# Fitting an antibody Fv to a PqqD family protein

The surface in question runs along a helix of the target and onto neighbouring strands and loops, mixing hydrophobic and polar side chains. The target is a PqqD family protein from an unclassified Rathayibacter, possibly one domain of it.

Target sequence: MTTVDPGALDHAVWARSDQLAFVEDDTEAVLLDLLSPFPVPLVLKGTAHAIWRRLEHPSTTVEILAGLADEYGVPREVLEEDVLSFLLQLSTADVVHRLPSR

Starting Fv: VH: EVQLVQSGAEVKKPGASVKVSCKASGYTFTDYLMSWVRQAPGQRLEWMGYIYPGNGNTKYNEKFTGRVTITRDTSASTAYMELSSLRSEDTAVYYCARNREEGRLRPTIILAYWGQGTLVTVSS VL: DIQMTQSPSSLSASVGDRVTITCRASQDINYALNWYQQKPGKAPKLLLYYFFLRQSGVPSRFSGSGSGTDYTLTISSLQPEDFATYFCQQSKSLPTTFGGGTKVEIK

In silico complex, binder last:
Amino acid sequence: MTTVDPGALDHAVWARSDQLAFVEDDTEAVLLDLLSPFPVPLVLKGTAHAIWRRLEHPSTTVEILAGLADEYGVPREVLEEDVLSFLLQLSTADVVHRLPSR
Amino acid sequence: EVQLVQSGAEVKKPGASVKVSCKASGYTFTDYLMSWVRQAPGQRLEWMGYIYPGNGNTKYNEKFTGRVTITRDTSASTAYMELSSLRSEDTAVYYCARNREEGRLRPTIILAYWGQGTLVTVSS
Amino acid sequence: DIQMTQSPSSLSASVGDRVTITCRASQDINYALNWYQQKPGKAPKLLLYYFFLRQSGVPSRFSGSGSGTDYTLTISSLQPEDFATYFCQQSKSLPTTFGGGTKVEIK
């Protein structure tokens, strides 16, 4: 059982940083951040790529999970931990930002 | 299986130096940050610094600047921490700890795998 | 540096009890809060990262909550093997810093 504070993250709005270099096709995205201590291209495939694609426009956690759950035909609970972990990882690396609440 | 095996306990006199080794196995040594953390008896954990073994870059806690040097030998998959000008208050267990996630983007220090610890006793 | 304050410093509880440990940061750490378990004579073990995510192999009775400066570790039904010291770590900024720990004793 994973306990999450729903009010803290469900309505958080996530957006891509506009200062990151990337290229993308239908199956993968390749990101490069030269600020990394060991800069290598980050290749996003599968679910990681699907999450990245849903950030083309600013999106809430609920919207991202709902879209992925529909796309993969699974309950959102199956995806929740992986999606949140990935978003938080990218946010602490300044690849993705949480936008201020209105 | 990720394993971090540290060198054995050391007894040192004030003013000496100590070098602790940490041999890694079960993963690609150059892909993950390796931190050094110490714990004096009855005290909280204290982060000393890290090395990124892929390029040798280090970052140190300012508390230890000038006394700590972290290095690695990539051919031996081994990290080292050397602490100089030892004082009695440096008596502690010293741990190496590998970051949970690869050093892909800016590192967040999350210490998922730990060595067994090395007791360093500094006494006259 | 960001100071981490844990409470309580120790507690005694019975098997099956719900245990709550709190950690407060001196400034906002934006969910960059990890929890560790340490048994006497052993290295620490990562329990939770990003305040609520469980490391592989960690039982579901361990859960985390919080935001901003205030974070909580909960053990929903204390087991005999949970006798240990627990401490938090902020990973928002360097130097990463740890709480003073909470010793959990089972009666």
């Amino acid at each position: 059982m994973t306990t999450v504070d729903p009010g803290a993250l469900d309505h958080a709005v996530w957006a891509r940083s506009d200062q990151l270099a990337f290229v993308e096709d239908d199956t993968e995205a390749v990101l490069l951040d030269l600020l990394s201590p060991f800069p290598v291209p980050l290749v996003l495939k599968g679910t990681a790529h699907a999450i990245w694609r849903r950030l083309e426009h600013p999106s809430t956690t609920v919207e991202i999970l709902a879209g992925l759950a529909d796309e993969y035909g699974v309950p959102r609970e199956v995806l929740e931990e992986d999606v949140l972990s990935f978003l938080l990882q990218l946010s602490t690396a300044d690849v993705v930002h949480r936008l201020p609440s209105r | 299986e990720v394993q971090l095996v540290q060198s054995g306990a050391e007894v040192k006199k004030p003013g000496a130096s100590v070098k602790v080794s940490c041999k890694a196995s079960g993963y690609t040594f150059t892909d993950y940050l390796m931190s050094w953390v110490r714990q004096a008896p009855g005290q909280r954990l204290e982060w000393m610094g890290y090395i990124y073994p892929g390029n040798g870059n280090t970052k140190y806690n300012e508390k230890f600047t000038g006394r700590v040097t972290i290095t690695r030998d990539t051919s031996a998959s081994t990290a080292y921490m050397e602490l100089s000008s030892l004082r009695s208050e440096d008596t502690a267990v010293y741990y190496c700890a590998r970051n949970r996630e690869e050093g892909r983007l800016r590192p967040t220090i999350i210490l998922a795998y730990w060595g067994q610890g090395t007791l360093v006793t500094v006494s006259s | 540096d960001i100071q981490m304050t844990q409470s309580p410093s120790s507690l005694s509880a019975s098997v099956g009890d719900r245990v709550t440990i709190t950690c407060r940061a001196s400034q906002d750490i934006n969910y960059a809060l990890n929890w560790y378990q340490q048994k006497p004579g052993k290295a620490p073990k990562l329990l939770l990262y990003y305040f609520f995510l469980r490391q592989s192999g960690v039982p579901s009775r361990f859960s985390g909550s919080g935001s901003g400066t205030d974070y909580t570790l909960t053990i929903s039904s204390l087991q005999p093997e949970d006798f240990a010291t627990y401490f938090c770590q902020q990973s928002k900024s360097l130097p990463t810093t740890f709480g003073g720990g909470t010793k959990v004793e089972i009666k």

All structures and outcomes here are computed, and none has been checked by experiment. Residues are numbered sequentially along each chain, with the binder's marked VH or VL. The starting design, which has no reliable modelled pose, is the first running best.

## 1. VH Y52T and VH G103D

Would ordering VH Y52T with VH G103D give me a better binder than I have now?

Prediction: No, a worse binder. The replacements remove an aromatic ring from CDR-H2 and put an acid in place of a flexible CDR-H3 glycine. The Fv has no settled pose before or after, so contacts cannot explain the decline. Neither replacement is kept.

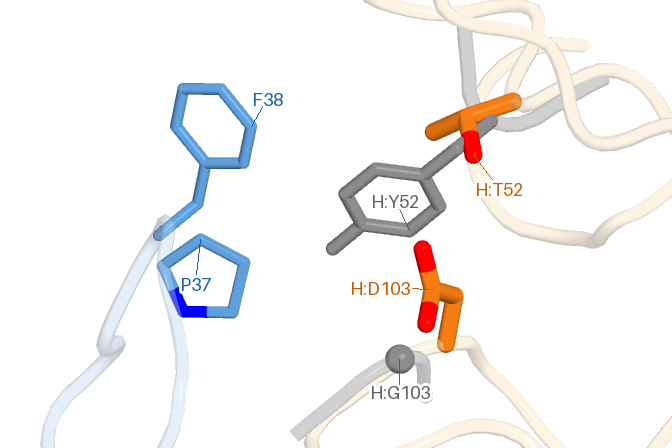
VH Y52T and G103D near target P37 and F38, with old side chains gray, new ones orange and target residues blue. In every panel, a dashed line is a polar contact in that particular model; the text follows the consensus of the predictions, so the two can differ.

## 2. VL N30D and VL Y49P

Do VL N30D and VL Y49P damage the interface?

Prediction: Yes, binding likely suffers. CDR-L1 gains a negative charge, and a framework tyrosine becomes a proline, which restricts the backbone. Again there is no dependable pose to reveal which matters. The starting design remains the running best.

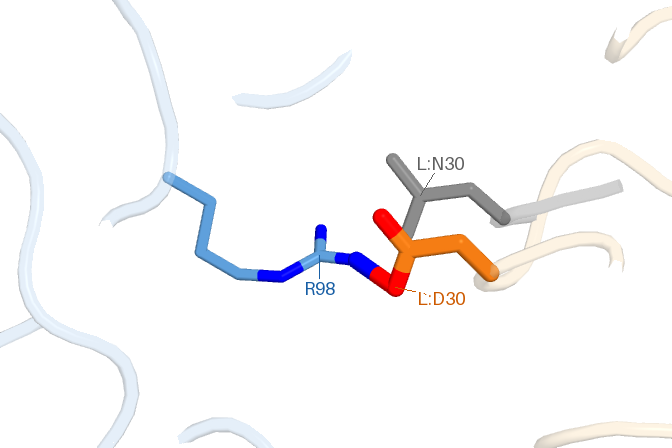
VL N30D near target R98.

## 3. VL L53R

Is the VL L53R variant's binding stronger or weaker?

Prediction: Much stronger. With leucine at this CDR-L2 position, the Fv has no clear placement. Arginine lies against the target helix, forming a salt bridge with D82 and hydrogen bonds to S85 and the backbone of E81. Its long reach and positive, hydrogen-donating tip suit this acidic patch and probably anchor the pose. This variant becomes the running best.

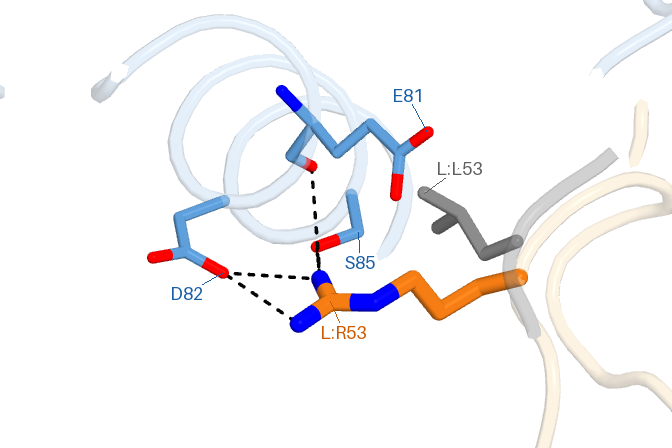
VL L53R with target E81, D82 and S85.

## 4. VH N57I and VH T108I

With VH N57I and VH T108I, would the binder hold the target more firmly?

Prediction: Yes, more firmly. In CDR-H2, VH N57 only grazes target P37, whereas isoleucine rests against target F38. In CDR-H3, VH T108 gives up a hydrogen bond to target T92, and isoleucine packs across Q89, T92 and A93. VH R106 also gains a hydrogen bond to the target's A93 backbone.

Meanwhile, VH Y50 leaves target F38, VH E101 loosens from target Q89, and the VH L105 backbone loses a hydrogen bond to target S36. Added hydrophobic packing may outweigh these losses, though neither replacement can be credited alone. Both join the running best.

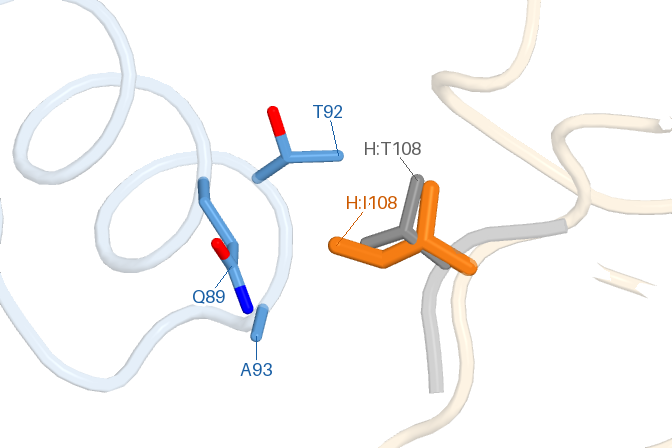
VH T108I with target Q89, T92 and A93.

## 5. VL R53H

Does VL R53H cost us anything in binding?

Prediction: Yes, a great deal of binding is lost. The Fv no longer settles into a pose. Histidine is shorter and mostly uncharged at neutral pH, so it probably cannot reproduce arginine's salt bridge to target D82 and hydrogen bonds to E81 and S85. Arginine stays.

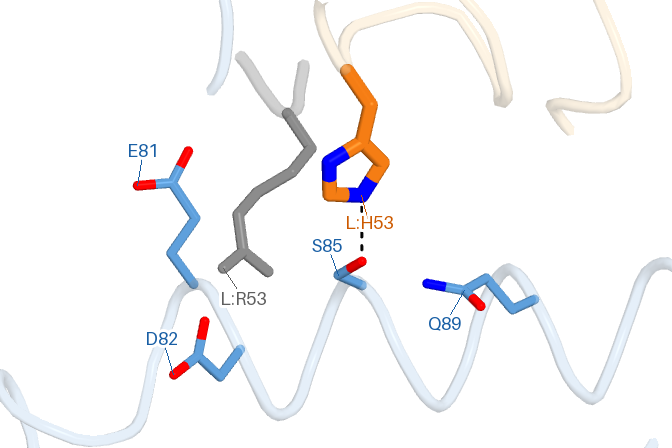
VL R53H with target E81, D82, S85 and Q89.

## 6. VH L105T

Would ordering VH L105T get me a better binder?

Prediction: No, a worse one. This CDR-H3 leucine nestles against target L20, L32, D33 and L42, with a backbone-to-backbone hydrogen bond to V40. Threonine keeps only the L42 packing, and its backbone bonds to target S36 instead. VH R106 also loses its bond to target A93. The smaller, more polar side chain seems a poor fit for this leucine-rich patch, and it is discarded.

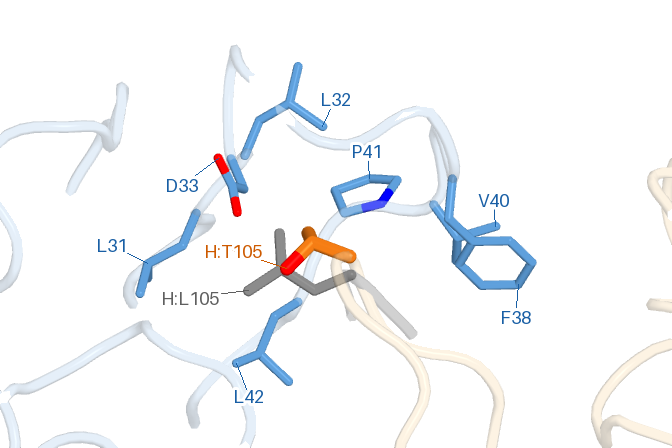
VH L105T with target L31, L32, D33, F38, V40, P41 and L42.

## 7. VH N55S and VL R53Q

Can you tell me whether VH N55S with VL R53Q harms the interface?

Prediction: Yes, binding likely suffers badly. The pose becomes uncertain. VH N55 in CDR-H2 only brushes target V40, while VL R53 holds the acidic patch. Glutamine can donate hydrogen bonds but cannot form the salt bridge, making it the likelier cause, although this pair does not isolate it. Neither is kept.

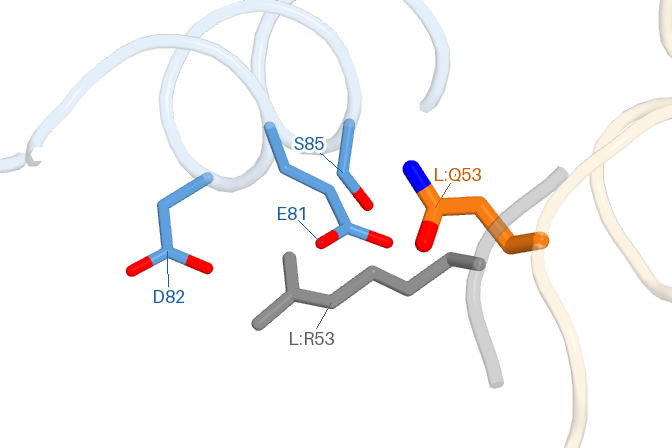
VL R53Q with target E81, D82 and S85.

## 8. VL F52I and VL S91E

Which word fits binding with VL F52I and VL S91E: stronger or weaker?

Prediction: Weaker, by a wide margin. No reliable pose remains. VL F52 in CDR-L2 spans target E81, L84, S85 and L88, a surface isoleucine may be too small to cover. VL S91 in CDR-L3 scarcely meets target T92, but glutamate adds bulk and charge there. Either could be responsible, and both are dropped.

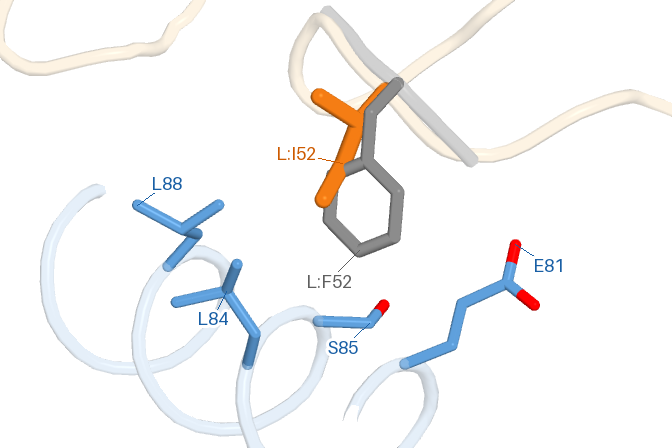
VL F52I with target E81, L84, S85 and L88.

## 9. VH E101D and VL S91F

Would VH E101D and VL S91F tighten the binder's hold?

Prediction: No, it holds far less firmly. Shortening VH E101 in CDR-H3 ends its faint contact with target Q89. The new VL phenylalanine packs against target T92, but VH I108 loses target Q89 and VL F52 loses target L88. The ring may displace its neighbours, though the two replacements cannot be separated. The running best stands.

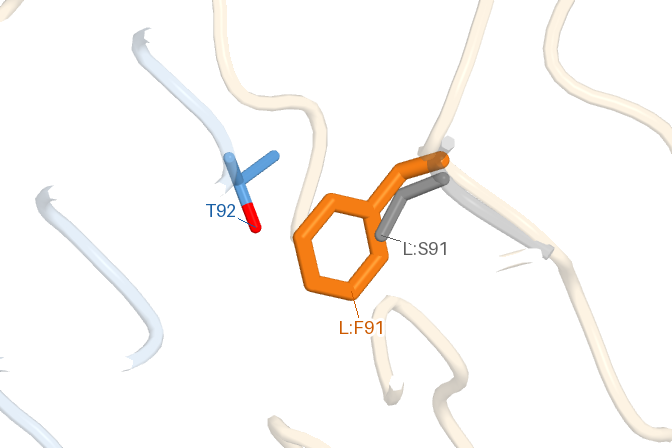
VL S91F with target T92.

## 10. VH R104K

Is there a binding cost to VH R104K?

Prediction: No cost; binding roughly holds. Arginine and lysine both lean on target L42 from CDR-H3, and VL F51 picks up a contact with target D5. The long hydrocarbon stem they share is probably what this position uses. With no clear gain, arginine stays.

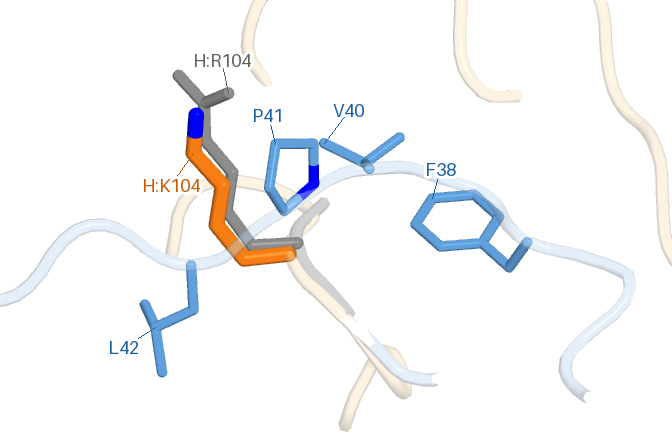
VH R104K with target F38, V40, P41 and L42.

## 11. VL Y50K

If I ordered VL Y50K, would I have a better binder?

Prediction: No, a far worse binder. This CDR-L2 tyrosine packs against target L88 and Q89, and with lysine the model finds no dependable pose. A flexible, charged chain is probably a poor substitute for a flat ring beside that leucine. Tyrosine is retained.

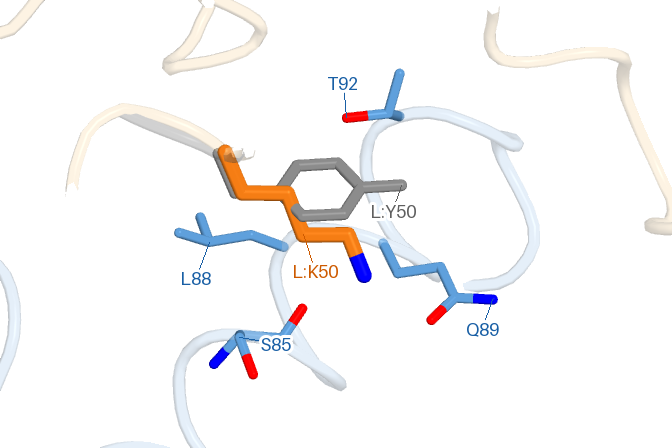
VL Y50K, laid onto the earlier design's pose, with target S85, L88, Q89 and T92.

## 12. VL R53M

Does VL R53M damage the interface?

Prediction: Yes, binding likely suffers. Methionine still packs against target E81 and S85, but the salt bridge and hydrogen bonds vanish, and VL F52 loses contact with target S85. Its long, unbranched chain may preserve the pose by mimicking arginine's stem, while offering nothing to target D82. The running best keeps arginine.

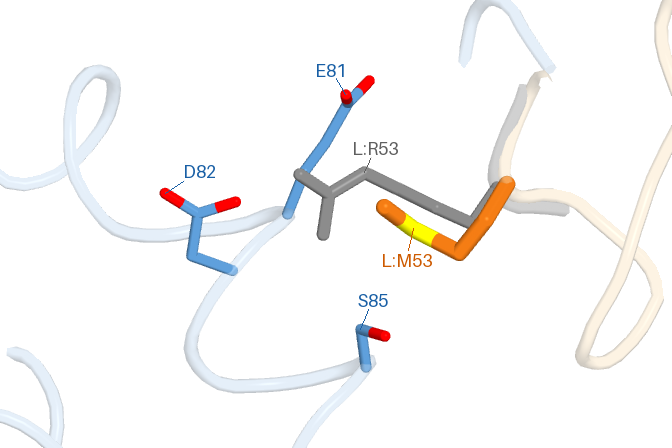
VL R53M with target E81, D82 and S85.

## 13. VH I57T

Stronger or weaker: how does the VH I57T variant bind?

Prediction: Neither; about equal. Threonine packs against target F38 as isoleucine does. Both branch close to the backbone, so a compact branched side chain may be enough here, even a partly polar one. Isoleucine is carried forward.

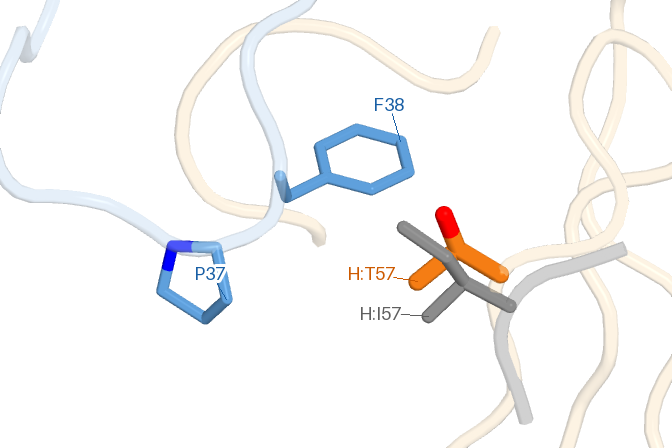
VH I57T with target P37 and F38.

## 14. VL F52K

Would the binder grip the target more firmly with VL F52K?

Prediction: No, far less firmly. This single replacement leaves the Fv without a settled pose. Although target E81 is nearby, the phenylalanine also covers L84 and L88, which probably favor a broad hydrophobic ring over a charged chain. Lysine is not kept.

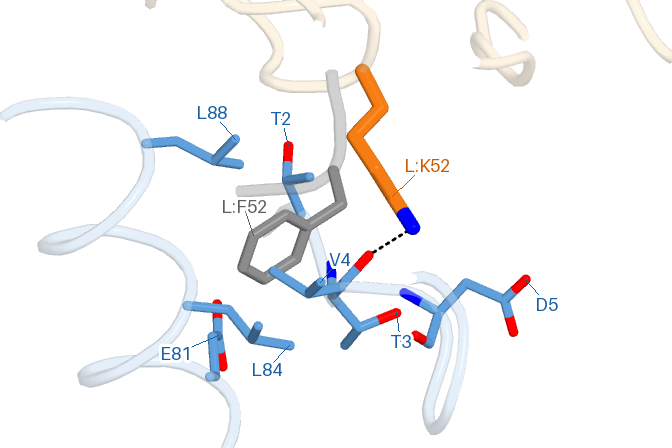
VL F52K with target T2, T3, V4, D5, E81, L84 and L88.

## 15. VL F51V

Do we give up any binding with VL F51V?

Prediction: Yes, much of it is lost. This CDR-L2 phenylalanine reaches target V4, L9 and L88, whereas valine makes no lasting contact. VL R53 also loses its hydrogen bond to the target's E81 backbone and its packing against D82. Hydrophobicity without reach seems insufficient, and the ring may help position the whole loop. Phenylalanine stays.

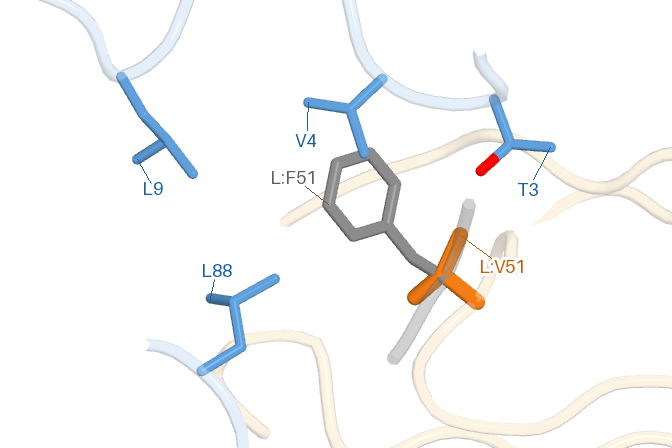
VL F51V with target T3, V4, L9 and L88.

## 16. VH R104K and VL Y50R

Would ordering VH R104K with VL Y50R give me a better binder?

Prediction: No, a much worse binder. VH K104 touches target V40 as well as L42. VL R50 keeps tyrosine's contacts with target L88 and Q89 and adds hydrogen bonds to S85, while VH I108 loses target Q89.

Because VH R104K alone changes little, VL Y50R is the likely cause. The contacts do not fully explain so large a drop, but lysine's similar result suggests that this site prefers a ring to a positive charge. Neither replacement is kept.

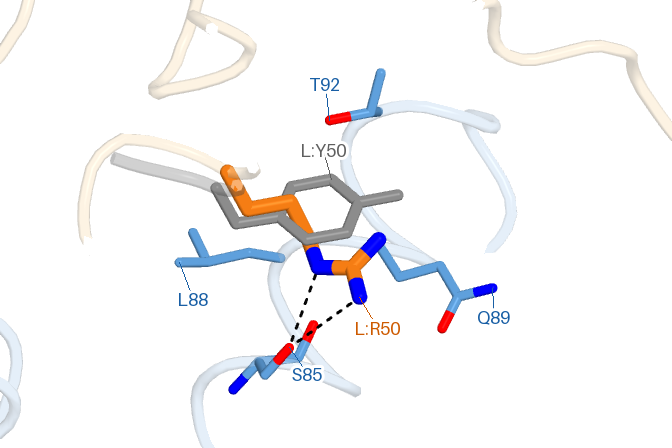
VL Y50R with target S85, L88, Q89 and T92.

## The resulting design

The overall best is variant 4, carrying VL L53R, VH N57I and VH T108I. It is predicted to bind far better than the start, with moderate confidence in the modelled interface.

Final Fv: VH: EVQLVQSGAEVKKPGASVKVSCKASGYTFTDYLMSWVRQAPGQRLEWMGYIYPGNGITKYNEKFTGRVTITRDTSASTAYMELSSLRSEDTAVYYCARNREEGRLRPIIILAYWGQGTLVTVSS VL: DIQMTQSPSSLSASVGDRVTITCRASQDINYALNWYQQKPGKAPKLLLYYFFRRQSGVPSRFSGSGSGTDYTLTISSLQPEDFATYFCQQSKSLPTTFGGGTKVEIK

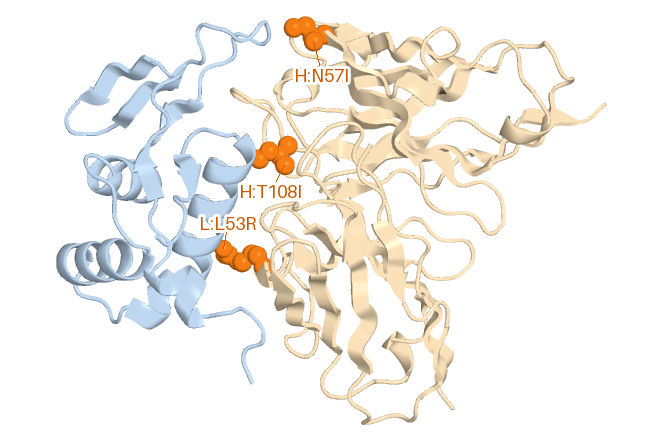
The whole final complex, with the target pale blue, the binder pale orange and side chains that differ from the start as orange spheres.

## What does this target want from a binder?

The predictions favor an arginine at VL 53 against target E81, D82 and S85, next to three aromatic rings. VL Y50, F51 and F52 all meet target L88, with VL Y31 alongside.

On VH, they favor leucine at 105 against target L20, L32 and L42. VH I108 covers target Q89, T92 and A93, though its benefit is seen only together with VH N57I. VH R106, which forms a salt bridge to target D33, and VL N30, which hydrogen bonds to target S91 and R98, add polar contacts whose individual value is untested. VH 57 accepts isoleucine or threonine, and VH 104 arginine or lysine.

The predictions argue against replacing VL R53, shrinking VL F51 or VH L105, and putting positive charge at VL 50 or 52. Larger side chains at VL 91 also fare poorly, though only in paired replacements. Extra hydrogen bonds at VL 50 do not make up for losing its ring.